The target, a chorismate mutase from Alphaproteobacteria: MLEKSMSPKAPKCETMADVRREVDRLDRELVVLLAERQAMMDEAARIKQSRDLVRDEERVEQVVANVLAEAKKTGLSAAIAEPVWRLLIEKSIEHEFGTFDEIRKPR

The starting binder, a nanobody (VHH): EVQLVESGGGLVQAGGSLGLSCSASGLTFSSYDMGWYRQAPGKQREFVARIYVNGLIIYADTVKGRFTISRDNAKNTVYLQMNSLKPEDTAVYYCSSRDAFFKWYWGQGTLVTVSS

Structure prediction before any mutation:
């Protein structure tokens, strides 16, 4: 943070109320991005030609590797990033299966 | 409980326009992703458009630039404005909704016939 910052460097958090307010703000931003990510599972479900293409274990490992590389660059702990992303991916695959099946249901 | 009722279907000439509505009841509408699918005779149901709770909109390539999905949360209604209609757009159009637990609901459909 240099003098060119638009925000003054005043104490960011002096109380736990300040900390919680910032965490709540960050969580709202994260949920927006996760919702956008989730919408891409619907697109994947629409585009994939068969159900067996939904779970791609090679792609899973590639995504984890990409996230860990990004975590290293940004200072996010790998101890947080890896288990969080592995669970996120698994839940995203479940979501994608659900959409895949529903949009192809026979009448 | 949850009910989706489509309306606005009918017979229209190729090149014409038609607006569809889907009224929803038994739900907190603003918390539901809404969409349109269609099924032509003898074909599988296909995706047309979806509008997400966060405002993201996705169209099938075959309808981009011609169809517009929108929602009015105050009226619990999702719309599909269809312009530049072609005979291949002839189908039964189904409204869909998906709640926060990703349970899906479907309307009974409205027939759109596009004559040449």
């Amino acid at each position: 943070m240099l003098e060119k910052s638009m925000s003054p460097k005043a104490p960011k958090c002096e109380t736990m109320a300040d900390v919680r307010r910032e965490v709540d703000r960050l969580d709202r931003e994260l949920v927006v991005l996760l919702a956008e990510r989730q919408a891409m599972m619907d697109e994947a479900a629409r585009i994939k030609q068969s159900r067996d293409l939904v779970r791609d274990e090679e792609r899973v490992e590639q995504v984890v590797a990409n996230v860990l590389a990004e975590a290293k660059k940004t200072g996010l702990s790998a101890a947080i990033a890896e288990p969080v992303w592995r669970l996120l991916i698994e839940k995203s695959i479940e979501h994608e299966f659900g959409t895949f099946d529903e949009i192809r249901k026979p009448r | 409980e949850v009910q989706l009722v489509e309306s606005g279907g009918g017979l229209v000439q190729a090149g014409g326009s038609l607006g569809l509505s889907c009224s929803a009841s038994g739900l907190t509408f603003s918390s539901y992703d809404m969409g349109w699918y269609r099924q032509a005779p003898g074909k599988q149901r296909e995706f047309v458009a979806r509008i997400y709770v966060n405002g993201l909109i996705i169209y099938a390539d075959t309808v981009k630039g011609r169809f517009t999905i929108s929602r009015d949360n105050a009226k619990n209604t999702v719309y599909l404005q269809m312009n530049s209609l072609k005979p291949e757009d002839t189908a039964v159009y189904y409204c869909s909704s998906r709640d926060a637990f990703f349970k899906w609901y479907w309307g009974q459909g409205t027939l759109v016939t596009v004559s040449s």

The site lay on a mostly helical, acid-rich surface of the target. From the binder's CDR2 loop, Tyr52 and Ile58 reached target Ala39, Asp42 and Glu43. From CDR3, Arg98, Phe102 and Trp104 together covered target Gln38, Asp42, His95, Thr99, Glu102 and Ile103. The binder's framework also took part, through Tyr37, Arg45, Phe47 and Trp106. Residue numbers run sequentially along each chain and follow no antibody scheme.

Nothing here was measured: every structure and every effect on binding was predicted. Each trial made substitutions in the binder and was compared with the baseline, the best design up to that point.

## Trial 1: Tyr52Met

The predicted effect of Tyr52Met was strongly negative. In CDR2, the tyrosine had rested against target Ala39 and hydrogen-bonded to Asp42, whereas the variant could not be placed reliably. Methionine is hydrophobic but has neither a ring nor a hydroxyl, and both may have mattered.

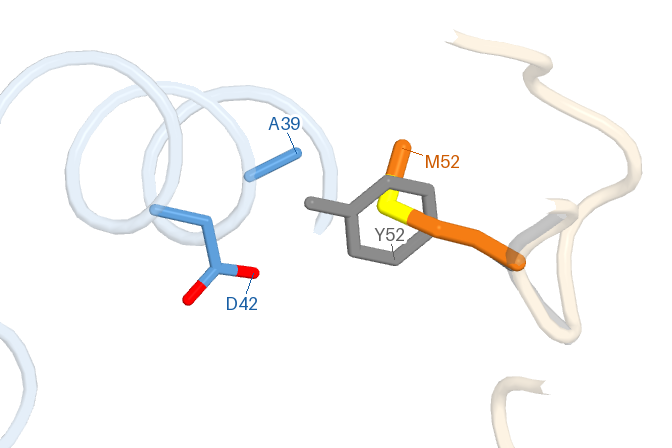
Tyr52Met overlaid on the baseline pose, with the old side chain gray, the new one orange, and target Ala39 and Asp42 blue. Each close-up shows one of several predicted models, with close polar atoms joined by dashes; the discussion ignores those that don't recur across predictions.

## Trial 2: Trp104Phe

Trp104Phe was predicted to be very harmful. This CDR3 tryptophan had lain across target Thr99, Glu102 and Ile103, and no convincing complex emerged without it. Phenylalanine is also aromatic, but was perhaps too small to span the patch.

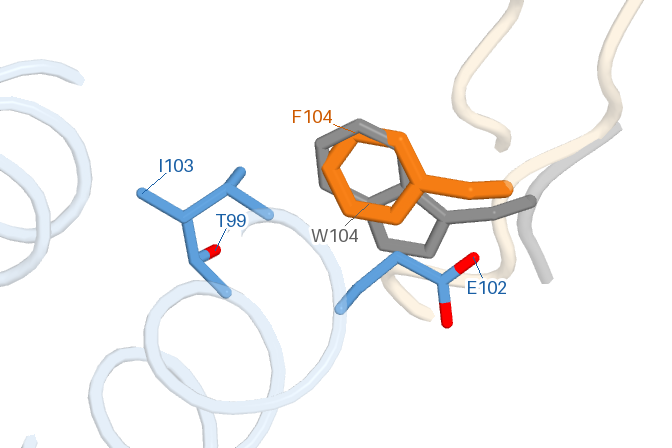
Trp104Phe overlaid on the baseline pose, with target Thr99, Glu102 and Ile103.

## Trial 3: Tyr52Arg

Tyr52Arg had a large negative predicted effect. Arginine could in principle have replaced the hydrogen bond to target Asp42 with a salt bridge, yet the binder's position became uncertain. Complementary charge apparently could not make up for the ring's fit against target Ala39.

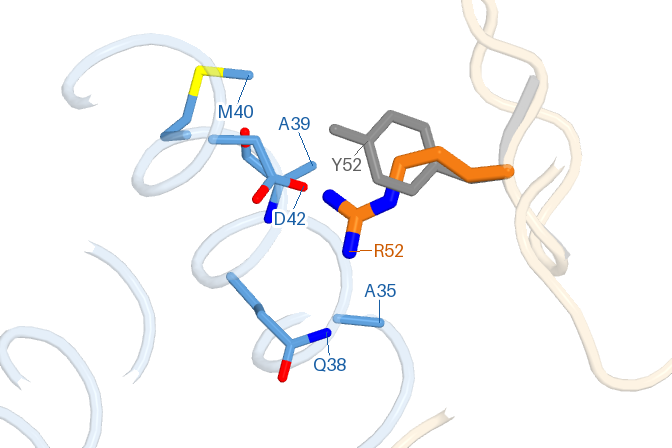
Tyr52Arg overlaid on the baseline pose, near target Ala35, Gln38, Ala39, Met40 and Asp42.

## Trial 4: Arg98Lys

For Arg98Lys, the prediction was strongly negative. The CDR3 arginine had formed a salt bridge with target Asp42 and a hydrogen bond to Thr99. Lysine kept the charge but gave no dependable pose, suggesting that linking both partners took arginine's broad guanidinium group.

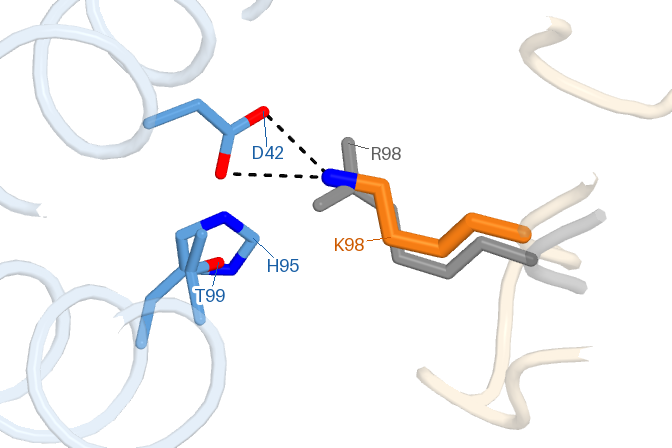
Arg98Lys with target Asp42, His95 and Thr99.

## Trial 5: Asn54Lys

Asn54Lys was predicted to be harmful. The CDR2 asparagine had only grazed target Ala35 and Glu36. Despite that nearby negative charge, the lysine variant found no clear placement, a result that the sparse original contacts did not explain.

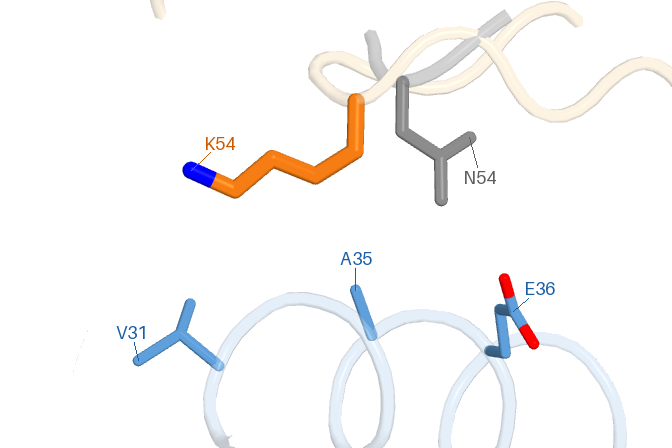
Asn54Lys with target Val31, Ala35 and Glu36.

## Trial 6: Tyr52Leu + Arg98Gly

Together, Tyr52Leu + Arg98Gly were predicted to be very harmful. Both side chains that had bonded to target Asp42 were gone, and the pose was unresolved. Glycine may also have loosened CDR3, but the two effects could not be separated.

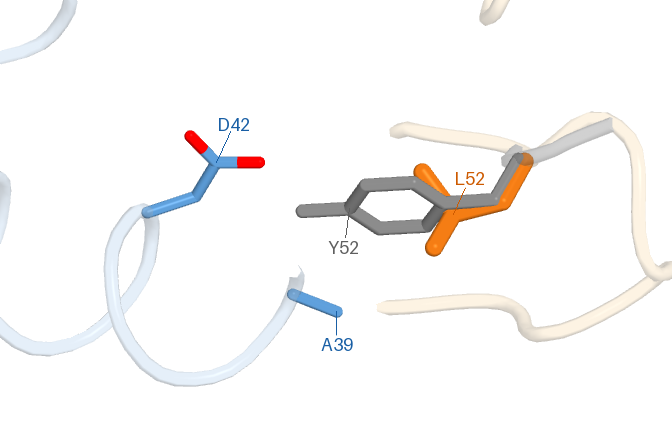
Tyr52Leu overlaid on the baseline pose, with target Ala39 and Asp42.

## Trial 7: Ile58Thr

The predicted effect of Ile58Thr was positive, and the variant became the baseline. Isoleucine had simply leaned on target Glu43, while threonine kept that contact and added a hydrogen bond. Elsewhere in CDR2, Tyr52 gained a hydrogen bond to the backbone of target Ala39. A small, neutral hydroxyl-bearing residue probably suited the carboxylate better than a pure hydrocarbon did.

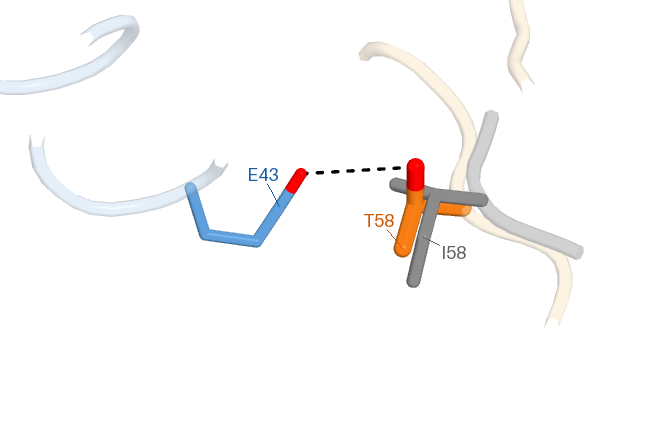
Ile58Thr beside target Glu43.

## Trial 8: Tyr52Lys + Arg98Val

Tyr52Lys + Arg98Val gave a strongly negative prediction. The original pair had engaged target Ala39, Asp42 and Thr99, and the variant had no trustworthy pose. Lysine offered a positive charge near Asp42, but presumably could not rebuild that network.

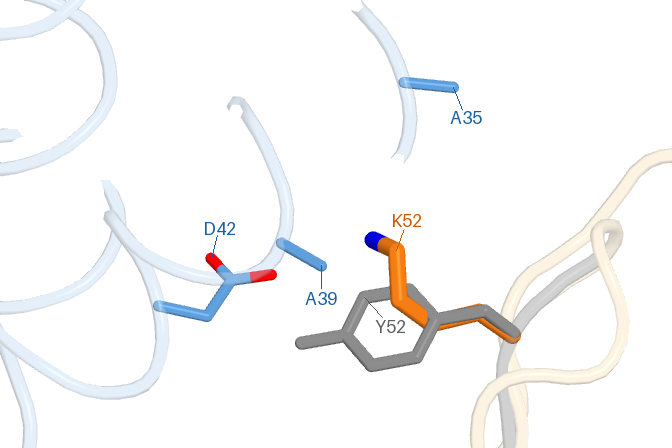
Tyr52Lys overlaid on the baseline pose, with target Ala35, Ala39 and Asp42.

## Trial 9: Trp104His

Trp104His was predicted to do substantial harm. Packing against target Thr99, Glu102 and Ile103 gave way to an uncertain placement. Histidine has a ring nitrogen, as tryptophan does, but it is smaller and more polar, which again pointed to a need for broad surface.

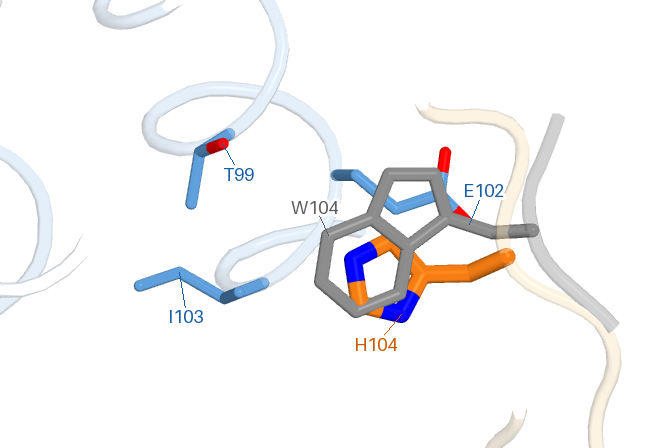
Trp104His overlaid on the baseline pose, with target Thr99, Glu102 and Ile103.

## Trial 10: Arg50Lys + Tyr52Val

The predicted effect of Arg50Lys + Tyr52Val was large and negative. Both CDR2 residues had touched target Asp42, and the tyrosine had also held Ala39. No reliable complex remained. Losing the tyrosine was a plausible cause, but this trial could not apportion the blame.

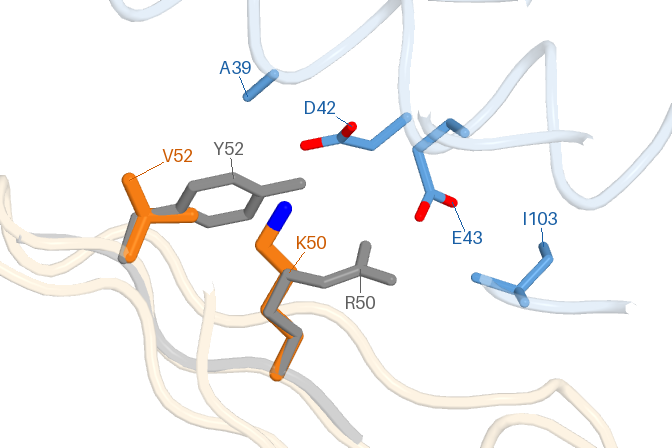
Arg50Lys + Tyr52Val overlaid on the baseline pose, with target Ala39, Asp42, Glu43 and Ile103.

## Trial 11: Asn54Phe + Asp99Asn

Asn54Phe + Asp99Asn was predicted to be helpful, and both substitutions were carried forward. Where asparagine had skimmed the surface, phenylalanine settled against target Ala35, Glu36 and Ala39. Alanines leave a flat, nonpolar patch on a helix that a ring can cover. Binder position 99, in CDR3, made no lasting target contact before or after. The new packing was thus the likelier explanation, although removing a negative charge near an acidic site could also have contributed.

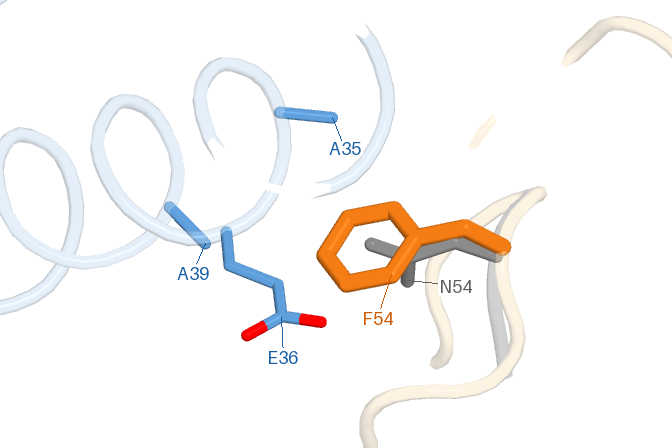
Asn54Phe with target Ala35, Glu36 and Ala39.

## Trial 12: Trp104Lys

With Trp104Lys, the prediction was sharply negative. The ring that had covered target Thr99, Glu102 and Ile103 was lost, along with any well-defined pose. A possible charge pair with Glu102 seemed a poor exchange for that packing.

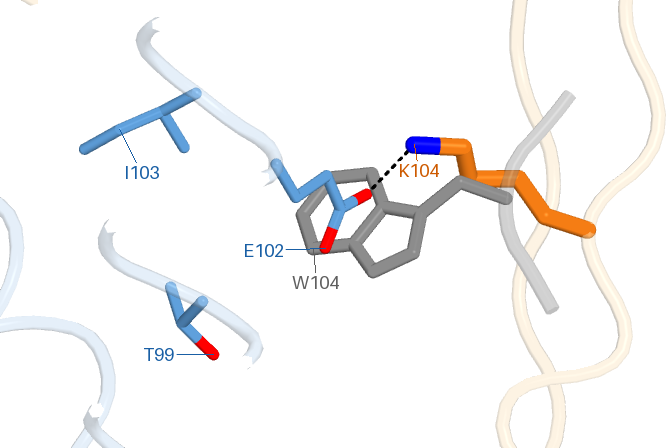
Trp104Lys with target Thr99, Glu102 and Ile103.

## Trial 13: Phe102Asn

Phe102Asn had a positive predicted effect and joined the baseline. The CDR3 phenylalanine had rested on target His95. Asparagine preserved that contact while hydrogen-bonding to the His95 backbone and to target Thr99. This spot appeared to reward polar groups more than hydrophobic bulk.

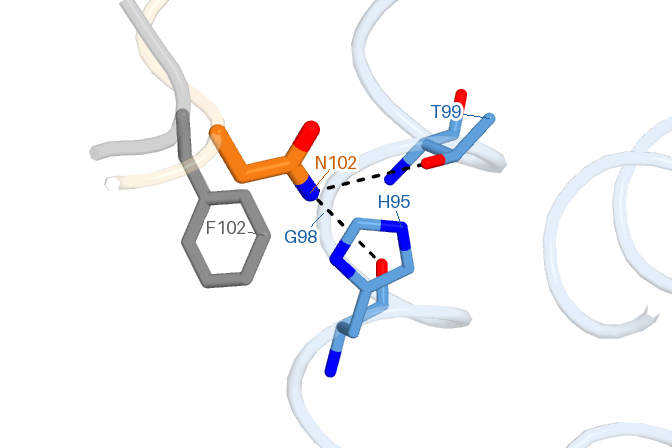
Phe102Asn with target His95, Gly98 and Thr99.

## Trial 14: Asn102Gln

Asn102Gln was predicted to be harmless but no improvement, so asparagine stayed. The longer amide retained the existing contacts, added a hydrogen bond to the target His95 side chain and touched Gly98. The cost of ordering a more flexible residue may have offset those additions.

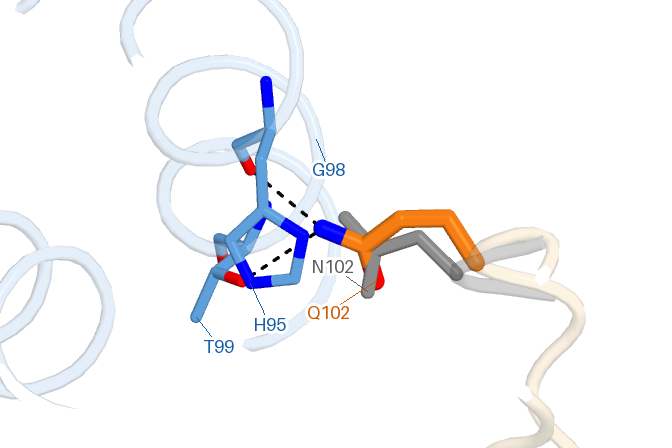
Asn102Gln with target His95, Gly98 and Thr99.

## Trial 15: Thr58Asp

The predicted effect of Thr58Asp was negative. In this baseline the threonine only brushed target Glu43, and aspartate put a like charge beside it. Binder Arg50 gained a salt bridge to Glu43 but also came close to the positive target Arg46. Repulsion probably outweighed the new pairing.

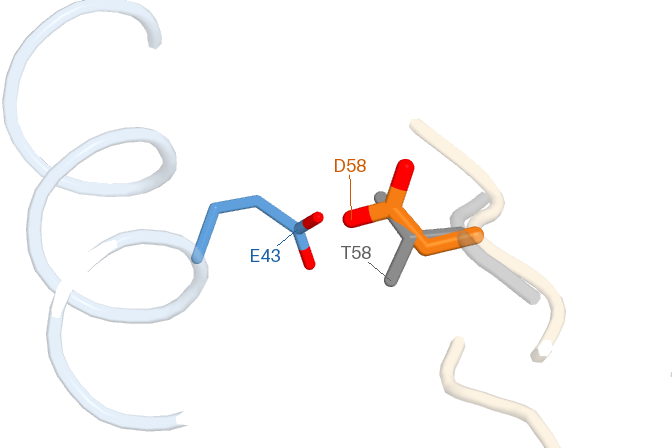
Thr58Asp beside target Glu43.

## Trial 16: Leu56Glu

Leu56Glu was predicted to be very harmful. The CDR2 leucine had lightly touched target Ala39 and Met40, while glutamate made no consistent contact. Elsewhere, binder Arg45 approached the like-charged target Arg107, and binder Phe54 packed against target Ala39. These shifts hardly explained so large an effect, though added negative charge near an acidic helix may have mattered.

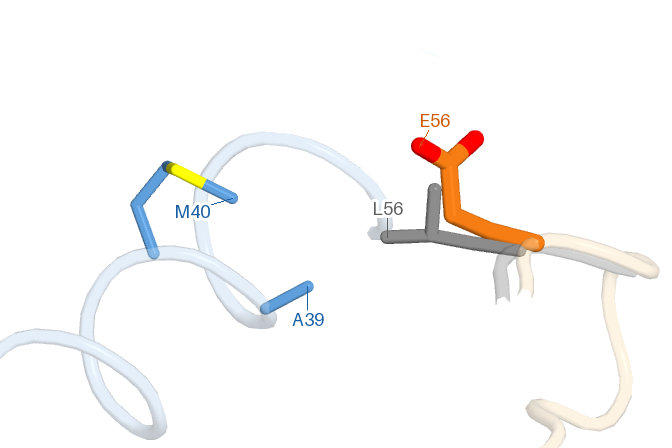
Leu56Glu with target Ala39 and Met40.

## Trial 17: Arg50Lys

On its own, Arg50Lys had a strongly negative predicted effect. Arginine had made only glancing contact with target Asp42 and Glu43, whereas lysine formed a salt bridge with Asp42. However, binder Tyr52 moved its hydrogen bond and packing from Asp42 to Glu43, binder Phe54 lost target Ala35, and binder Asp33 ended up near the like-charged Asp42. The new salt bridge seemingly came at the expense of the surrounding network.

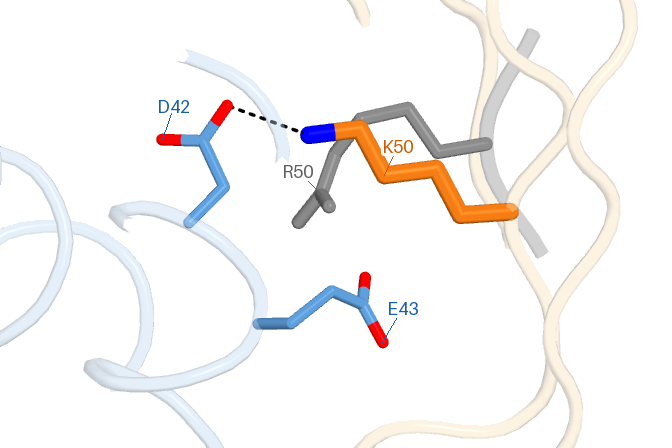
Arg50Lys with target Asp42 and Glu43.

## Trial 18: Arg50Ser + Trp104Met

Arg50Ser + Trp104Met was predicted to be highly harmful. The pair removed the arginine beside target Asp42 and Glu43 and the ring over target Thr99, Glu102 and Ile103, leaving the pose in doubt. Both positions had been sensitive when changed alone, so either could have been responsible.

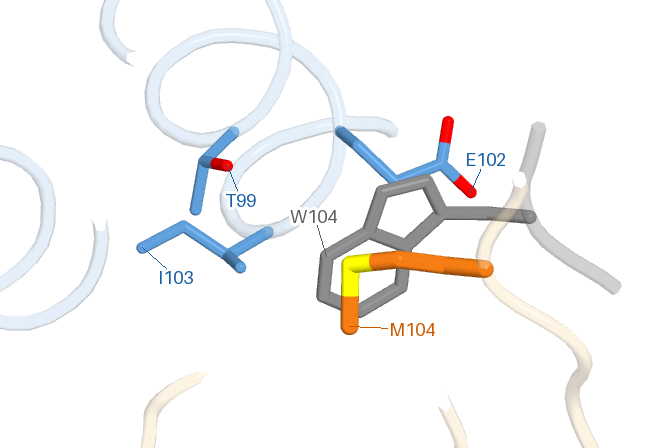
Trp104Met with target Thr99, Glu102 and Ile103.

## Trial 19: Arg98Tyr + Asn102Asp

For Arg98Tyr + Asn102Asp, the predicted effect was strongly negative. The original residues had supplied the salt bridge to target Asp42 and hydrogen bonds to His95 and Thr99, and the variant could not be positioned with confidence. Removing a positive charge while adding a negative one probably suited this acidic site poorly.

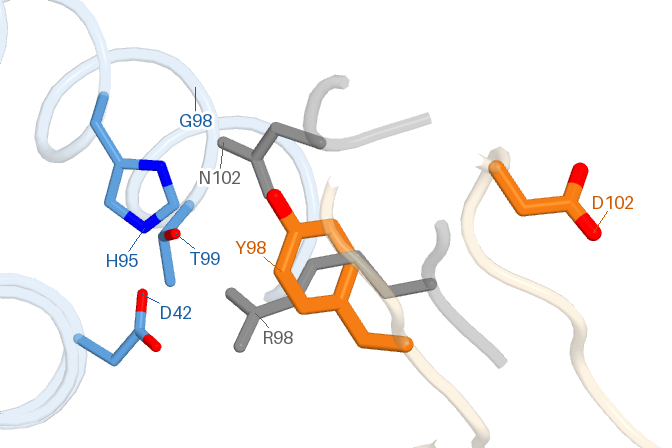
Arg98Tyr + Asn102Asp with target Asp42, His95, Gly98 and Thr99.

## The resulting design

The best design carried Asn54Phe + Ile58Thr + Asp99Asn + Phe102Asn. It was predicted to be far better than the start, and its interface was modelled with moderate confidence.

Its sequence: EVQLVESGGGLVQAGGSLGLSCSASGLTFSSYDMGWYRQAPGKQREFVARIYVFGLITYADTVKGRFTISRDNAKNTVYLQMNSLKPEDTAVYYCSSRNAFNKWYWGQGTLVTVSS

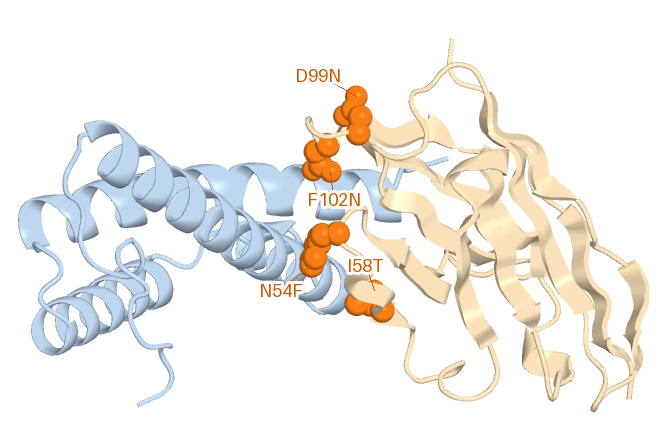
The whole final complex, with the target pale blue, the binder pale orange and the side chains that differ from the start as orange spheres.

## What the predictions favored

The modelled interface rested on three binder residues. Tyr52 offered a ring and hydroxyl to target Ala39 and Asp42, Arg98 linked target Asp42 and Thr99, and Trp104 spread over target Thr99, Glu102 and Ile103. Every variant that replaced one of them fared far worse. In the binder's framework, Tyr37, Phe47 and Trp106 added contacts with target Ile103, Arg46 and Glu102, respectively.

Around that core, the predictions favored a small, neutral polar residue at binder position 58 and an amide at 102, facing target His95 and Thr99. They also favored phenylalanine at 54, against target Ala35 and Glu36, though it was tested only alongside Asp99Asn.

They argued against acidic residues at binder positions 56 and 58, lysine at 54, and swaps that merely looked conservative, such as lysine for Arg50 or Arg98 and phenylalanine for Trp104. Against this acidic surface, positive charge appeared useful only when the side chain's shape also fitted.